Antibody Fv designs against a cupin domain-containing protein from Actinomycetes

Target sequence: MDLGVWEMTEGGMYDTEADEVFVVLSGRATVQFLSPGGSVESVQELGPHTLMRLTAGTRTRWDVTQTLRKIYLTAPGG

Starting Fv, with the heavy (H:) and light (L:) chains each numbered sequentially: VH: EVQLVQSGAEVKKPGSSVKVSCKASGYTFTRYAMHWVRQAPGQGLEWIGYIKPSIGYTKYAQKFQGRVTLTSDKSTSTAYMELSSLRSEDTAVYYCARLQKGHDLMDVWGQGTTVTVSS VL: DIQMTQSPSSLSASVGDRVTITCRASEHVKSYLSWYQQKPGKVPKLLIYNTKKLQEGVPSRFSGSGSGTDFTLTISSLQPEDVATYYCQHGDADSYTFGQGTRLEIK

The predicted pose of the binder on its target:
Amino acid sequence: MDLGVWEMTEGGMYDTEADEVFVVLSGRATVQFLSPGGSVESVQELGPHTLMRLTAGTRTRWDVTQTLRKIYLTAPGG
Amino acid sequence: EVQLVQSGAEVKKPGSSVKVSCKASGYTFTRYAMHWVRQAPGQGLEWIGYIKPSIGYTKYAQKFQGRVTLTSDKSTSTAYMELSSLRSEDTAVYYCARLQKGHDLMDVWGQGTTVTVSS
Amino acid sequence: DIQMTQSPSSLSASVGDRVTITCRASEHVKSYLSWYQQKPGKVPKLLIYNTKKLQEGVPSRFSGSGSGTDFTLTISSLQPEDVATYYCQHGDADSYTFGQGTRLEIK
Repeated sequence: MDLGVWEMTEGGMYDTEADEVFVVLSGRATVQFLSPGGSVESVQELGPHTLMRLTAGTRTRWDVTQTLRKIYLTAPGG
Repeated sequence: EVQLVQSGAEVKKPGSSVKVSCKASGYTFTRYAMHWVRQAPGQGLEWIGYIKPSIGYTKYAQKFQGRVTLTSDKSTSTAYMELSSLRSEDTAVYYCARLQKGHDLMDVWGQGTTVTVSS
Repeated sequence: DIQMTQSPSSLSASVGDRVTITCRASEHVKSYLSWYQQKPGKVPKLLIYNTKKLQEGVPSRFSGSGSGTDFTLTISSLQPEDVATYYCQHGDADSYTFGQGTRLEIK
């Protein structure tokens, strides 16, 4: 199990996720969960104290409006 | 200081393969994707693909699909690009470049590895 | 895949001139666009990210703008050290594309 802190500055990116659980320490963002075809399946707002799980292989779009910091837990190597 | 140091120049014959290394230092290797970009003599920059070392996920440009393999070794913080079935048009400088988090762009570049394919 | 077309392919300008380089995307850009500078014999260097944000250490004479399919890089007062080839770049996690480059020289 790997533990760490991750930071993302204002802006956005697409990503393909690993298996992860995280809690947001500070900042503001949204995460869109995307279908294989690229359509938005759901949206999650992120702010302090948000606890979330990400599933490996999930396509996401992150849009950060205030620098996001999170503590994450993931499988070794991921 | 963040650095990407690549292996030395290669001279190869058509039909062979080349494996270029890119050793990372000064940052947590598994937190960033590693991209590969090439530049043929007198030409522009051409994206090859990327690897996410944390999960081993790779994505390749369509042009290179089936000929390129990207790998990494987390214990040595080193990324590798292997290109097979080399042809003369693969003669180029090959760069590794780190993706800057949150912006989908390449903020640190290796020094480049010249690969020459000639008969 | 989005194709990025730069214009002009090359240009010469005098020190102090205002220089504008354009980048046109084949479809609407929904992610970030960036600009890179490559001086002769050197590796590429990031100048501008997120369309208009200057990378740390980049002189303020460089600026970026645009949206949708049309983007520009502007050098407000050209300096001798700005001789380089400039590339725009788009990426969306599935595909990354550079423009073909614009070579800038001093008259």

The structures and binding outcomes described here were all predicted by computation, and none was measured.

Design 1. H:S54→D scored below the starting design, which remained the parent sequence. The serine, in CDR-H2, had rested against target G78, the last residue of the target sequence. With aspartate there, no reliable pose was predicted. A negative charge may have been unwelcome at this end of the chain, but there were no contacts to check that against.

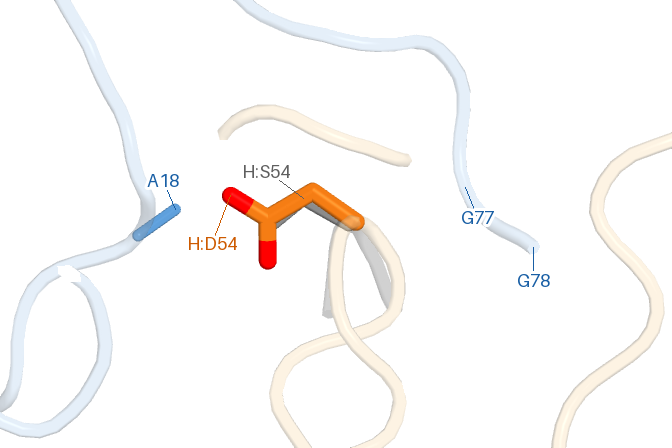
H:S54→D with target A18, G77 and G78, showing the old side chain in gray, the new one in orange and the target in blue. Each close-up shows one of several predicted models, with close polar atoms joined by dashes; only those that persist from model to model count as bonds in the text.

Design 2. L:A93→L scored above the parent sequence and replaced it. Alanine at this CDR-L3 position had reached only target Y14, whereas leucine lay against both Y14 and R59. Aromatic rings and the aliphatic stem of arginine both suit a nonpolar neighbor, so the larger side chain probably buried more surface. The gain came even though H:K101 lost its packing on target W6.

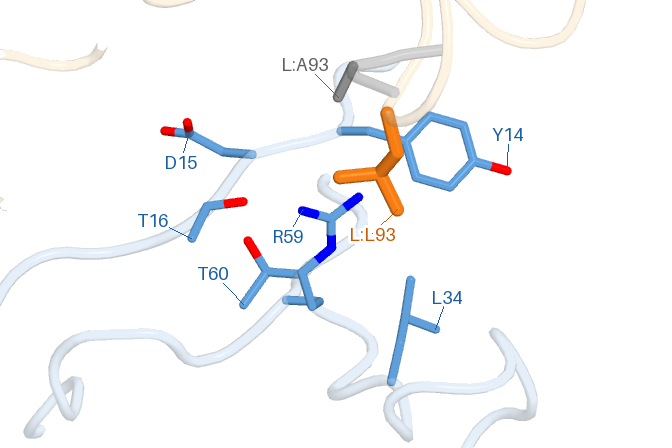
L:A93→L with target Y14, D15, T16, L34, R59 and T60.

Design 3. With L:K30→G, the design fell far below the parent sequence. The backbone of this CDR-L1 lysine had formed a hydrogen bond with target R61, and the glycine variant could not be placed with confidence. Glycine has the same backbone groups, so the bond alone did not explain the drop. Greater flexibility in the loop was one possible cause.

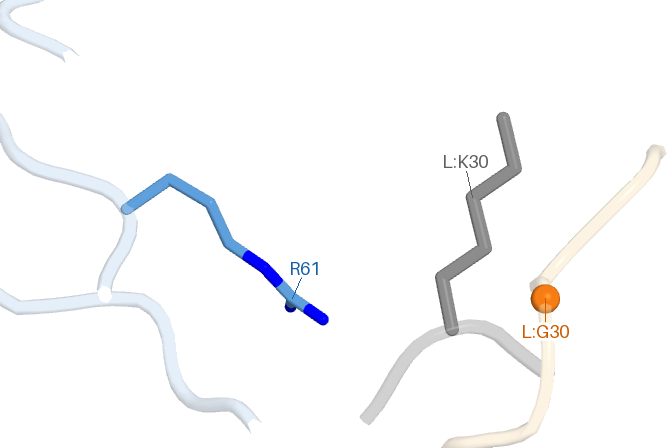
L:K30→G with target R61.

Design 4. H:D104→N scored far above the parent sequence and was carried forward. The CDR-H3 aspartate had only grazed target M13 and Y14. Asparagine packed against both and hydrogen-bonded to the Y14 backbone, while H:K101 regained target W6 and H:H103 settled against target M8. The two side chains are nearly the same size, but the amide is neutral and can donate a hydrogen bond. That probably let the loop sit closer to a strand that also carried the acidic D15 and E17.

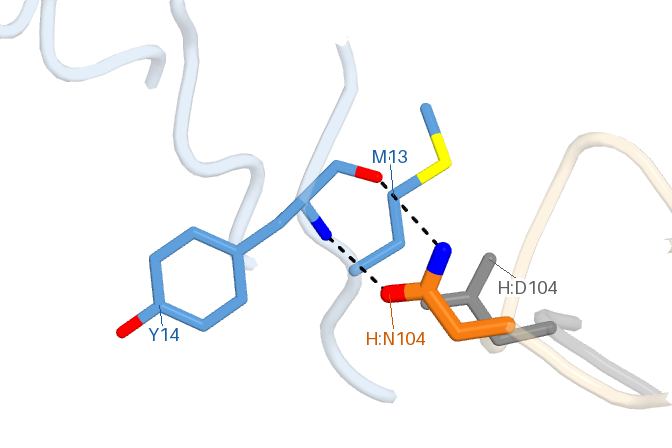
H:D104→N with target M13 and Y14.

Design 5. L:L93→F scored level with the parent sequence, so leucine stayed. Phenylalanine kept the contacts with target Y14 and R59 and extended to D15 and L34. Elsewhere, H:Y57 lost a hydrogen bond to target R59, and L:K30 lost its backbone bond to target R61, with their positive charges now close together. The site had room for a ring, but these changes may have offset the extra packing.

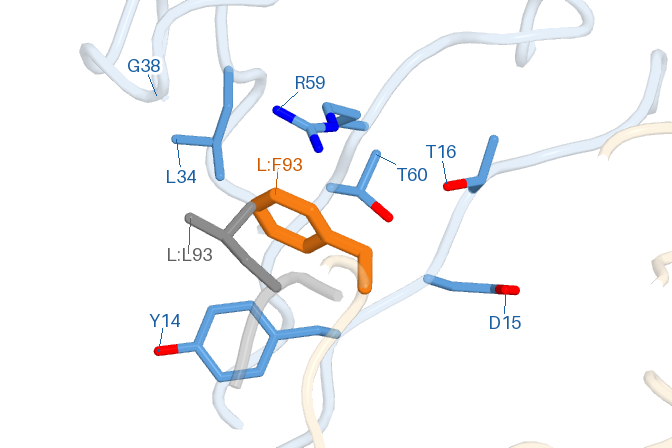
L:L93→F with target Y14, D15, T16, L34, G38, R59 and T60.

Design 6. H:H103→Q dropped the design far below the parent sequence. This CDR-H3 histidine had lain against target M8 and G11 and hydrogen-bonded to both the backbone and the side chain of T9. Glutamine merely brushed T9, and the bonds from H:N104 to target Y14 and from L:K30 to target R61 also disappeared. Although glutamine can donate and accept hydrogen bonds, it apparently could not replace a flat, rigid ring that packed and bonded at once.

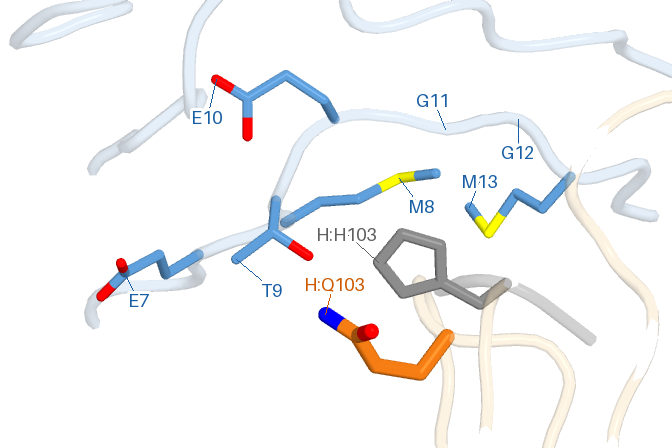
H:H103→Q with target E7, M8, T9, E10, G11, G12 and M13.

Design 7. H:G102→Y also scored far below the parent sequence. The CDR-H3 glycine had made only faint contact with target W6, M8 and M13. Tyrosine packed on M8, and L:L93 picked up target D15, while H:Y57 lost its bond to target R59. These contacts did little to explain so large a drop. The loop may have needed glycine's small size, or a backbone conformation that other residues adopt poorly.

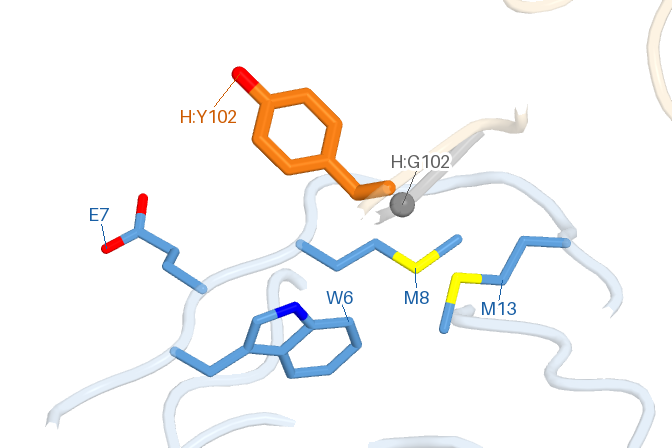
H:G102→Y with target W6, E7, M8 and M13.

Design 8. The mutation H:K101→Y left the design far below the parent sequence. The CDR-H3 lysine had packed on target W6, hydrogen-bonded to it through its own backbone, and formed salt bridges with D15 and E17. Tyrosine lay against W6, M13 and D15 but kept none of the polar interactions. H:H103 gained packing on target T9, but H:N104 lost its bond to the target Y14 backbone. Lysine probably suited this spot because it combined a nonpolar stem for the tryptophan with a positive tip for the acids.

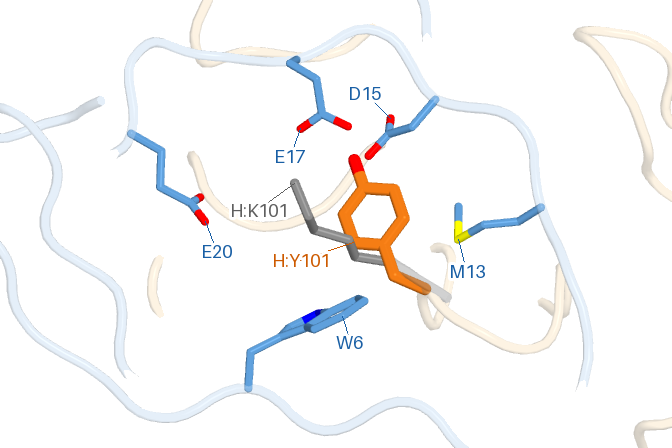
H:K101→Y with target W6, M13, D15, E17 and E20.

Design 9. H:N104→P scored far below the parent sequence. Proline still touched target M13 but gave up both the packing on Y14 and the hydrogen bond to its backbone. Next door, H:H103 exchanged packing on target M8 for packing on T9. Proline has no hydrogen-bond donor and restricts the backbone, and either property could have disturbed the fit of CDR-H3.

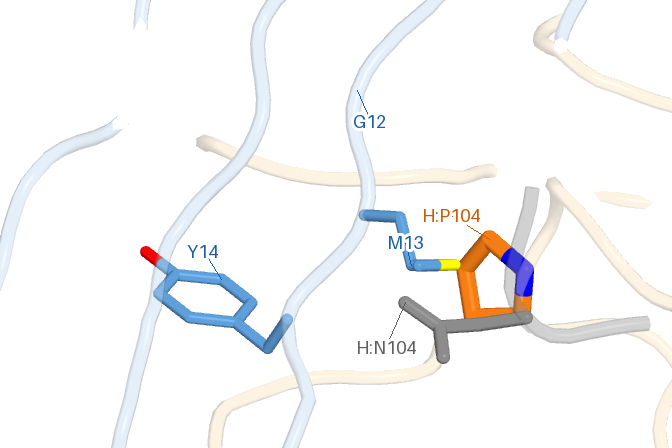
H:N104→P with target G12, M13 and Y14.

Design 10. After H:R31→N, the design scored far below the parent sequence. The CDR-H1 arginine had formed a salt bridge with target E20 and packed on Y72. Asparagine kept that packing and added a hydrogen bond to Y72, but the salt bridge was gone. H:T30 also came away from target G77, and H:S54 traded its packing on target G78 for a bond between their backbones. A short, neutral side chain seemed a poor substitute for one that could reach E20 and pair with its charge.

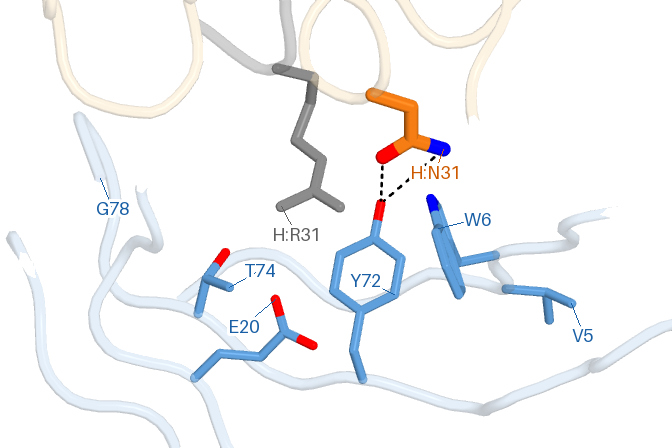
H:R31→N with target V5, W6, E20, Y72, T74 and G78.

Design 11. H:N104→K came in far below the parent sequence. Lysine preserved the contact with target M13 and a hydrogen bond to the Y14 backbone, but no longer packed on Y14. H:K101 gained packing on target M13 and D15, and H:H103 on target T9. Keeping the bond was therefore not enough, and the contacts left the size of the drop unexplained. Taken with aspartate and proline, the result suggested a preference for a compact, neutral hydrogen-bond donor.

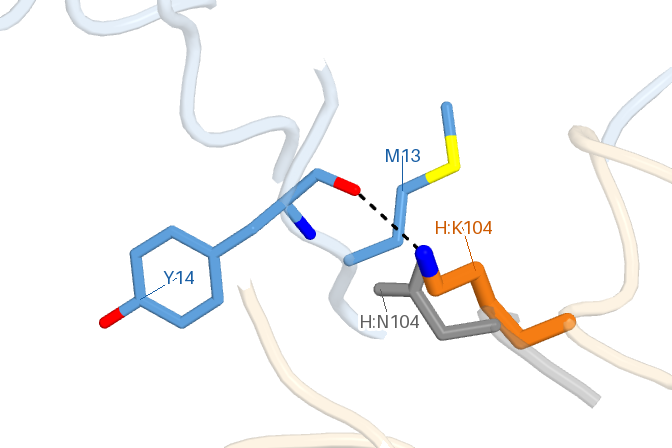
H:N104→K with target M13 and Y14.

Design 12. H:K52→H scored about the same as the parent sequence and was not kept. The CDR-H2 lysine had made a salt bridge with target D15, hydrogen-bonded to the T16 backbone and packed on T16. Histidine retained only the packing. The lysine's polar contacts thus seemed to add little, perhaps because H:K101 already paired with D15. A salt bridge in a model need not be an important one.

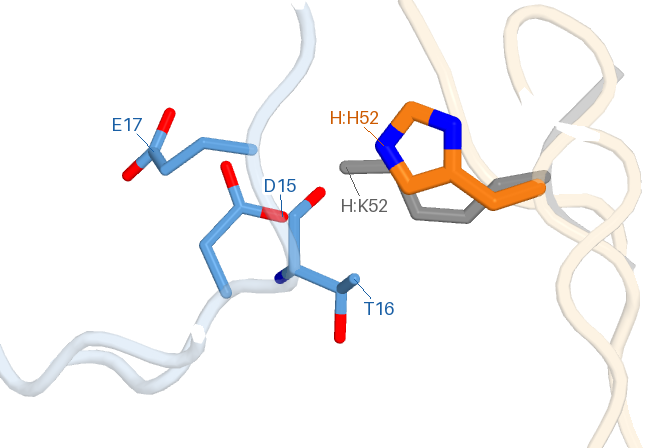
H:K52→H with target D15, T16 and E17.

Design 13. H:S54→T made no real difference against the parent sequence, and serine was retained. Where serine had packed on target G78, threonine only skimmed A18, G77 and G78. L:L93 gained target D15, and H:Y57 lost its bond to target R59. Tolerance of threonine, but not of aspartate in design 1, suggested that being small and neutral mattered more here than close packing.

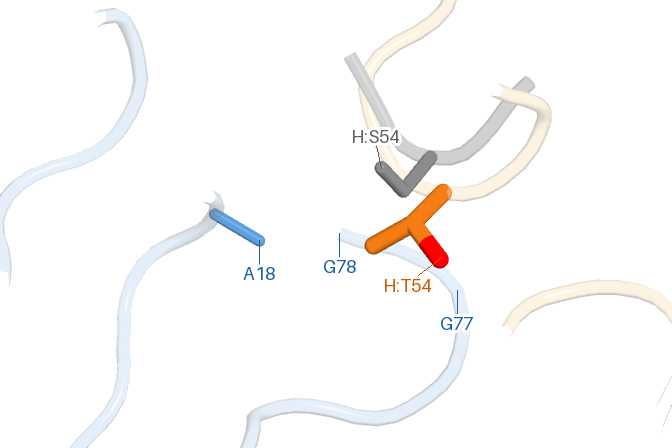
H:S54→T with target A18, G77 and G78.

Design 14. H:G102→L scored far below the parent sequence. In place of glycine's light contacts with target W6, M8 and M13, there was no trustworthy pose to inspect. Those nonpolar neighbors might have seemed a good match for leucine, yet aliphatic and aromatic replacements had now both scored poorly. This supported the inference that the loop needed glycine's compactness or backbone freedom.

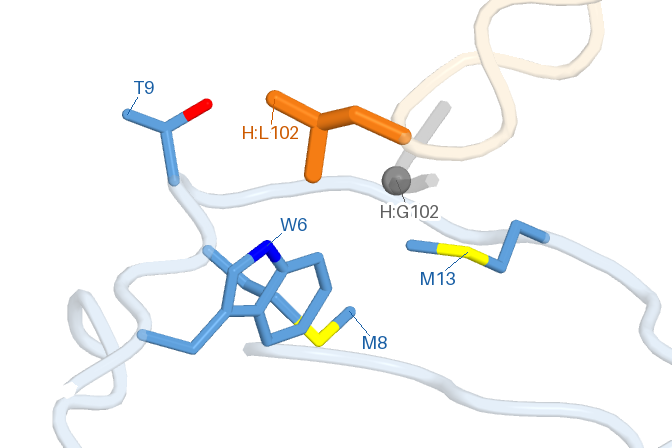
H:G102→L with target W6, M8, T9 and M13.

Design 15. H:I55→R roughly tied with the parent sequence, which stayed unchanged. The CDR-H2 isoleucine had packed on target A18, and arginine lay against A56 instead. Salt bridges appeared from H:R31 to target D2 and from L:K30 to target D63. However, L:K30 swapped its backbone bond to target R61 for a close approach of like charges, H:K52 lost packing on target T16, and H:Y57 lost its bond to target R59. The gains and losses may have cancelled.

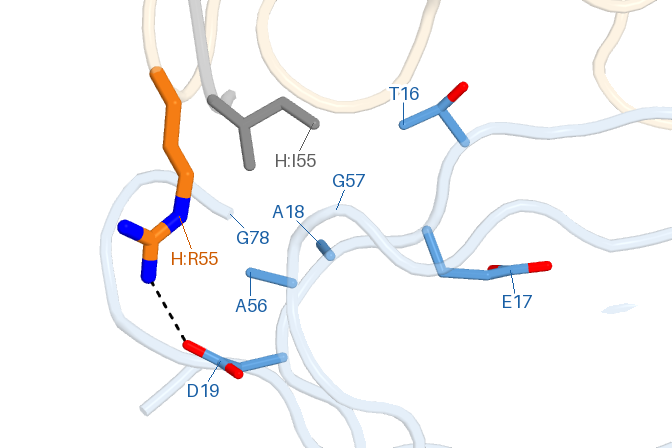
H:I55→R with target T16, E17, A18, D19, A56, G57 and G78.

Design 16. H:Y57→L scored far above the parent sequence and took its place. The CDR-H2 tyrosine had packed on target T16 and hydrogen-bonded to R59. Leucine kept only the packing, but H:I55 now reached target T16, L:L93 reached target D15, and L:K53 formed a salt bridge with target E10. The R59 bond had already looked dispensable in designs 5, 13 and 15. The smaller side chain may have let both chains settle more snugly against the target.

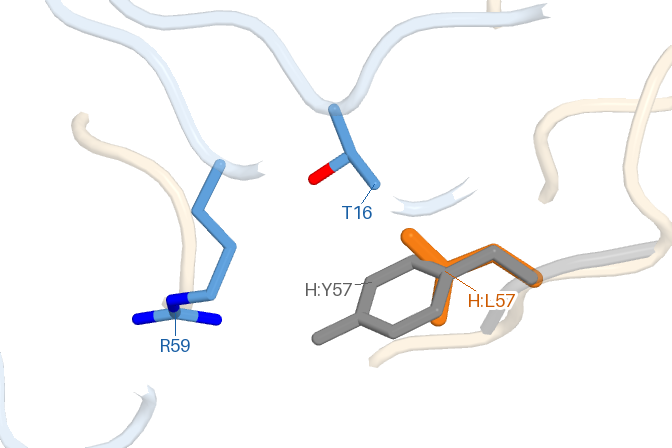
H:Y57→L with target T16 and R59.

The best design, from design 16, carried H:Y57→L/H:D104→N/L:A93→L. It scored far above the starting design, and its interface was predicted with confidence.

Final sequence: VH: EVQLVQSGAEVKKPGSSVKVSCKASGYTFTRYAMHWVRQAPGQGLEWIGYIKPSIGLTKYAQKFQGRVTLTSDKSTSTAYMELSSLRSEDTAVYYCARLQKGHNLMDVWGQGTTVTVSS VL: DIQMTQSPSSLSASVGDRVTITCRASEHVKSYLSWYQQKPGKVPKLLIYNTKKLQEGVPSRFSGSGSGTDFTLTISSLQPEDVATYYCQHGDLDSYTFGQGTRLEIK

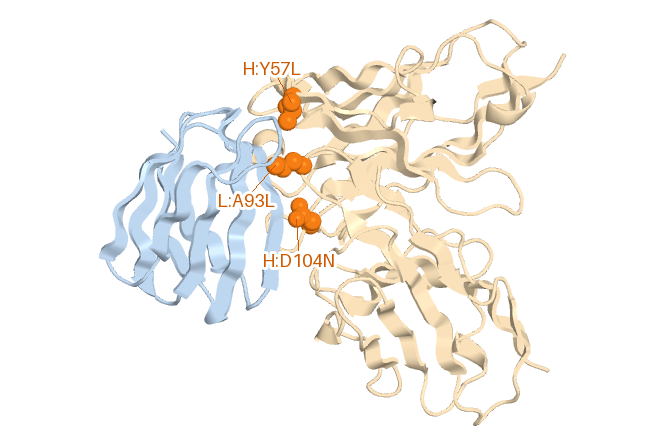
The whole final complex, with the target in pale blue, the binder in pale orange and the side chains that differ from the start as orange spheres.

Overall, the predictions favored a closely fitted CDR-H3 along the target stretch from W6 to E17. This meant lysine at H:101 for target W6 and D15, glycine at H:102, histidine at H:103 for target M8, T9 and G11, and asparagine at H:104 for target M13 and the Y14 backbone. They also favored arginine at H:31, facing target E20 and Y72, and leucine at H:57, against target T16. At L:93, leucine or phenylalanine suited the surface formed by target Y14 and R59. L:Y32, L:N50, L:K53, L:D92 and L:D94 made further contacts in the final model but were never varied, so their importance remained untested.

The substitutions tried at H:52 and H:55 were tolerated, as was threonine at H:54. The predictions argued against bulk at H:102, a charge or proline at H:104, aspartate at H:54, glycine at L:30, and giving up the histidine at H:103 or the positive side chains at H:31 and H:101.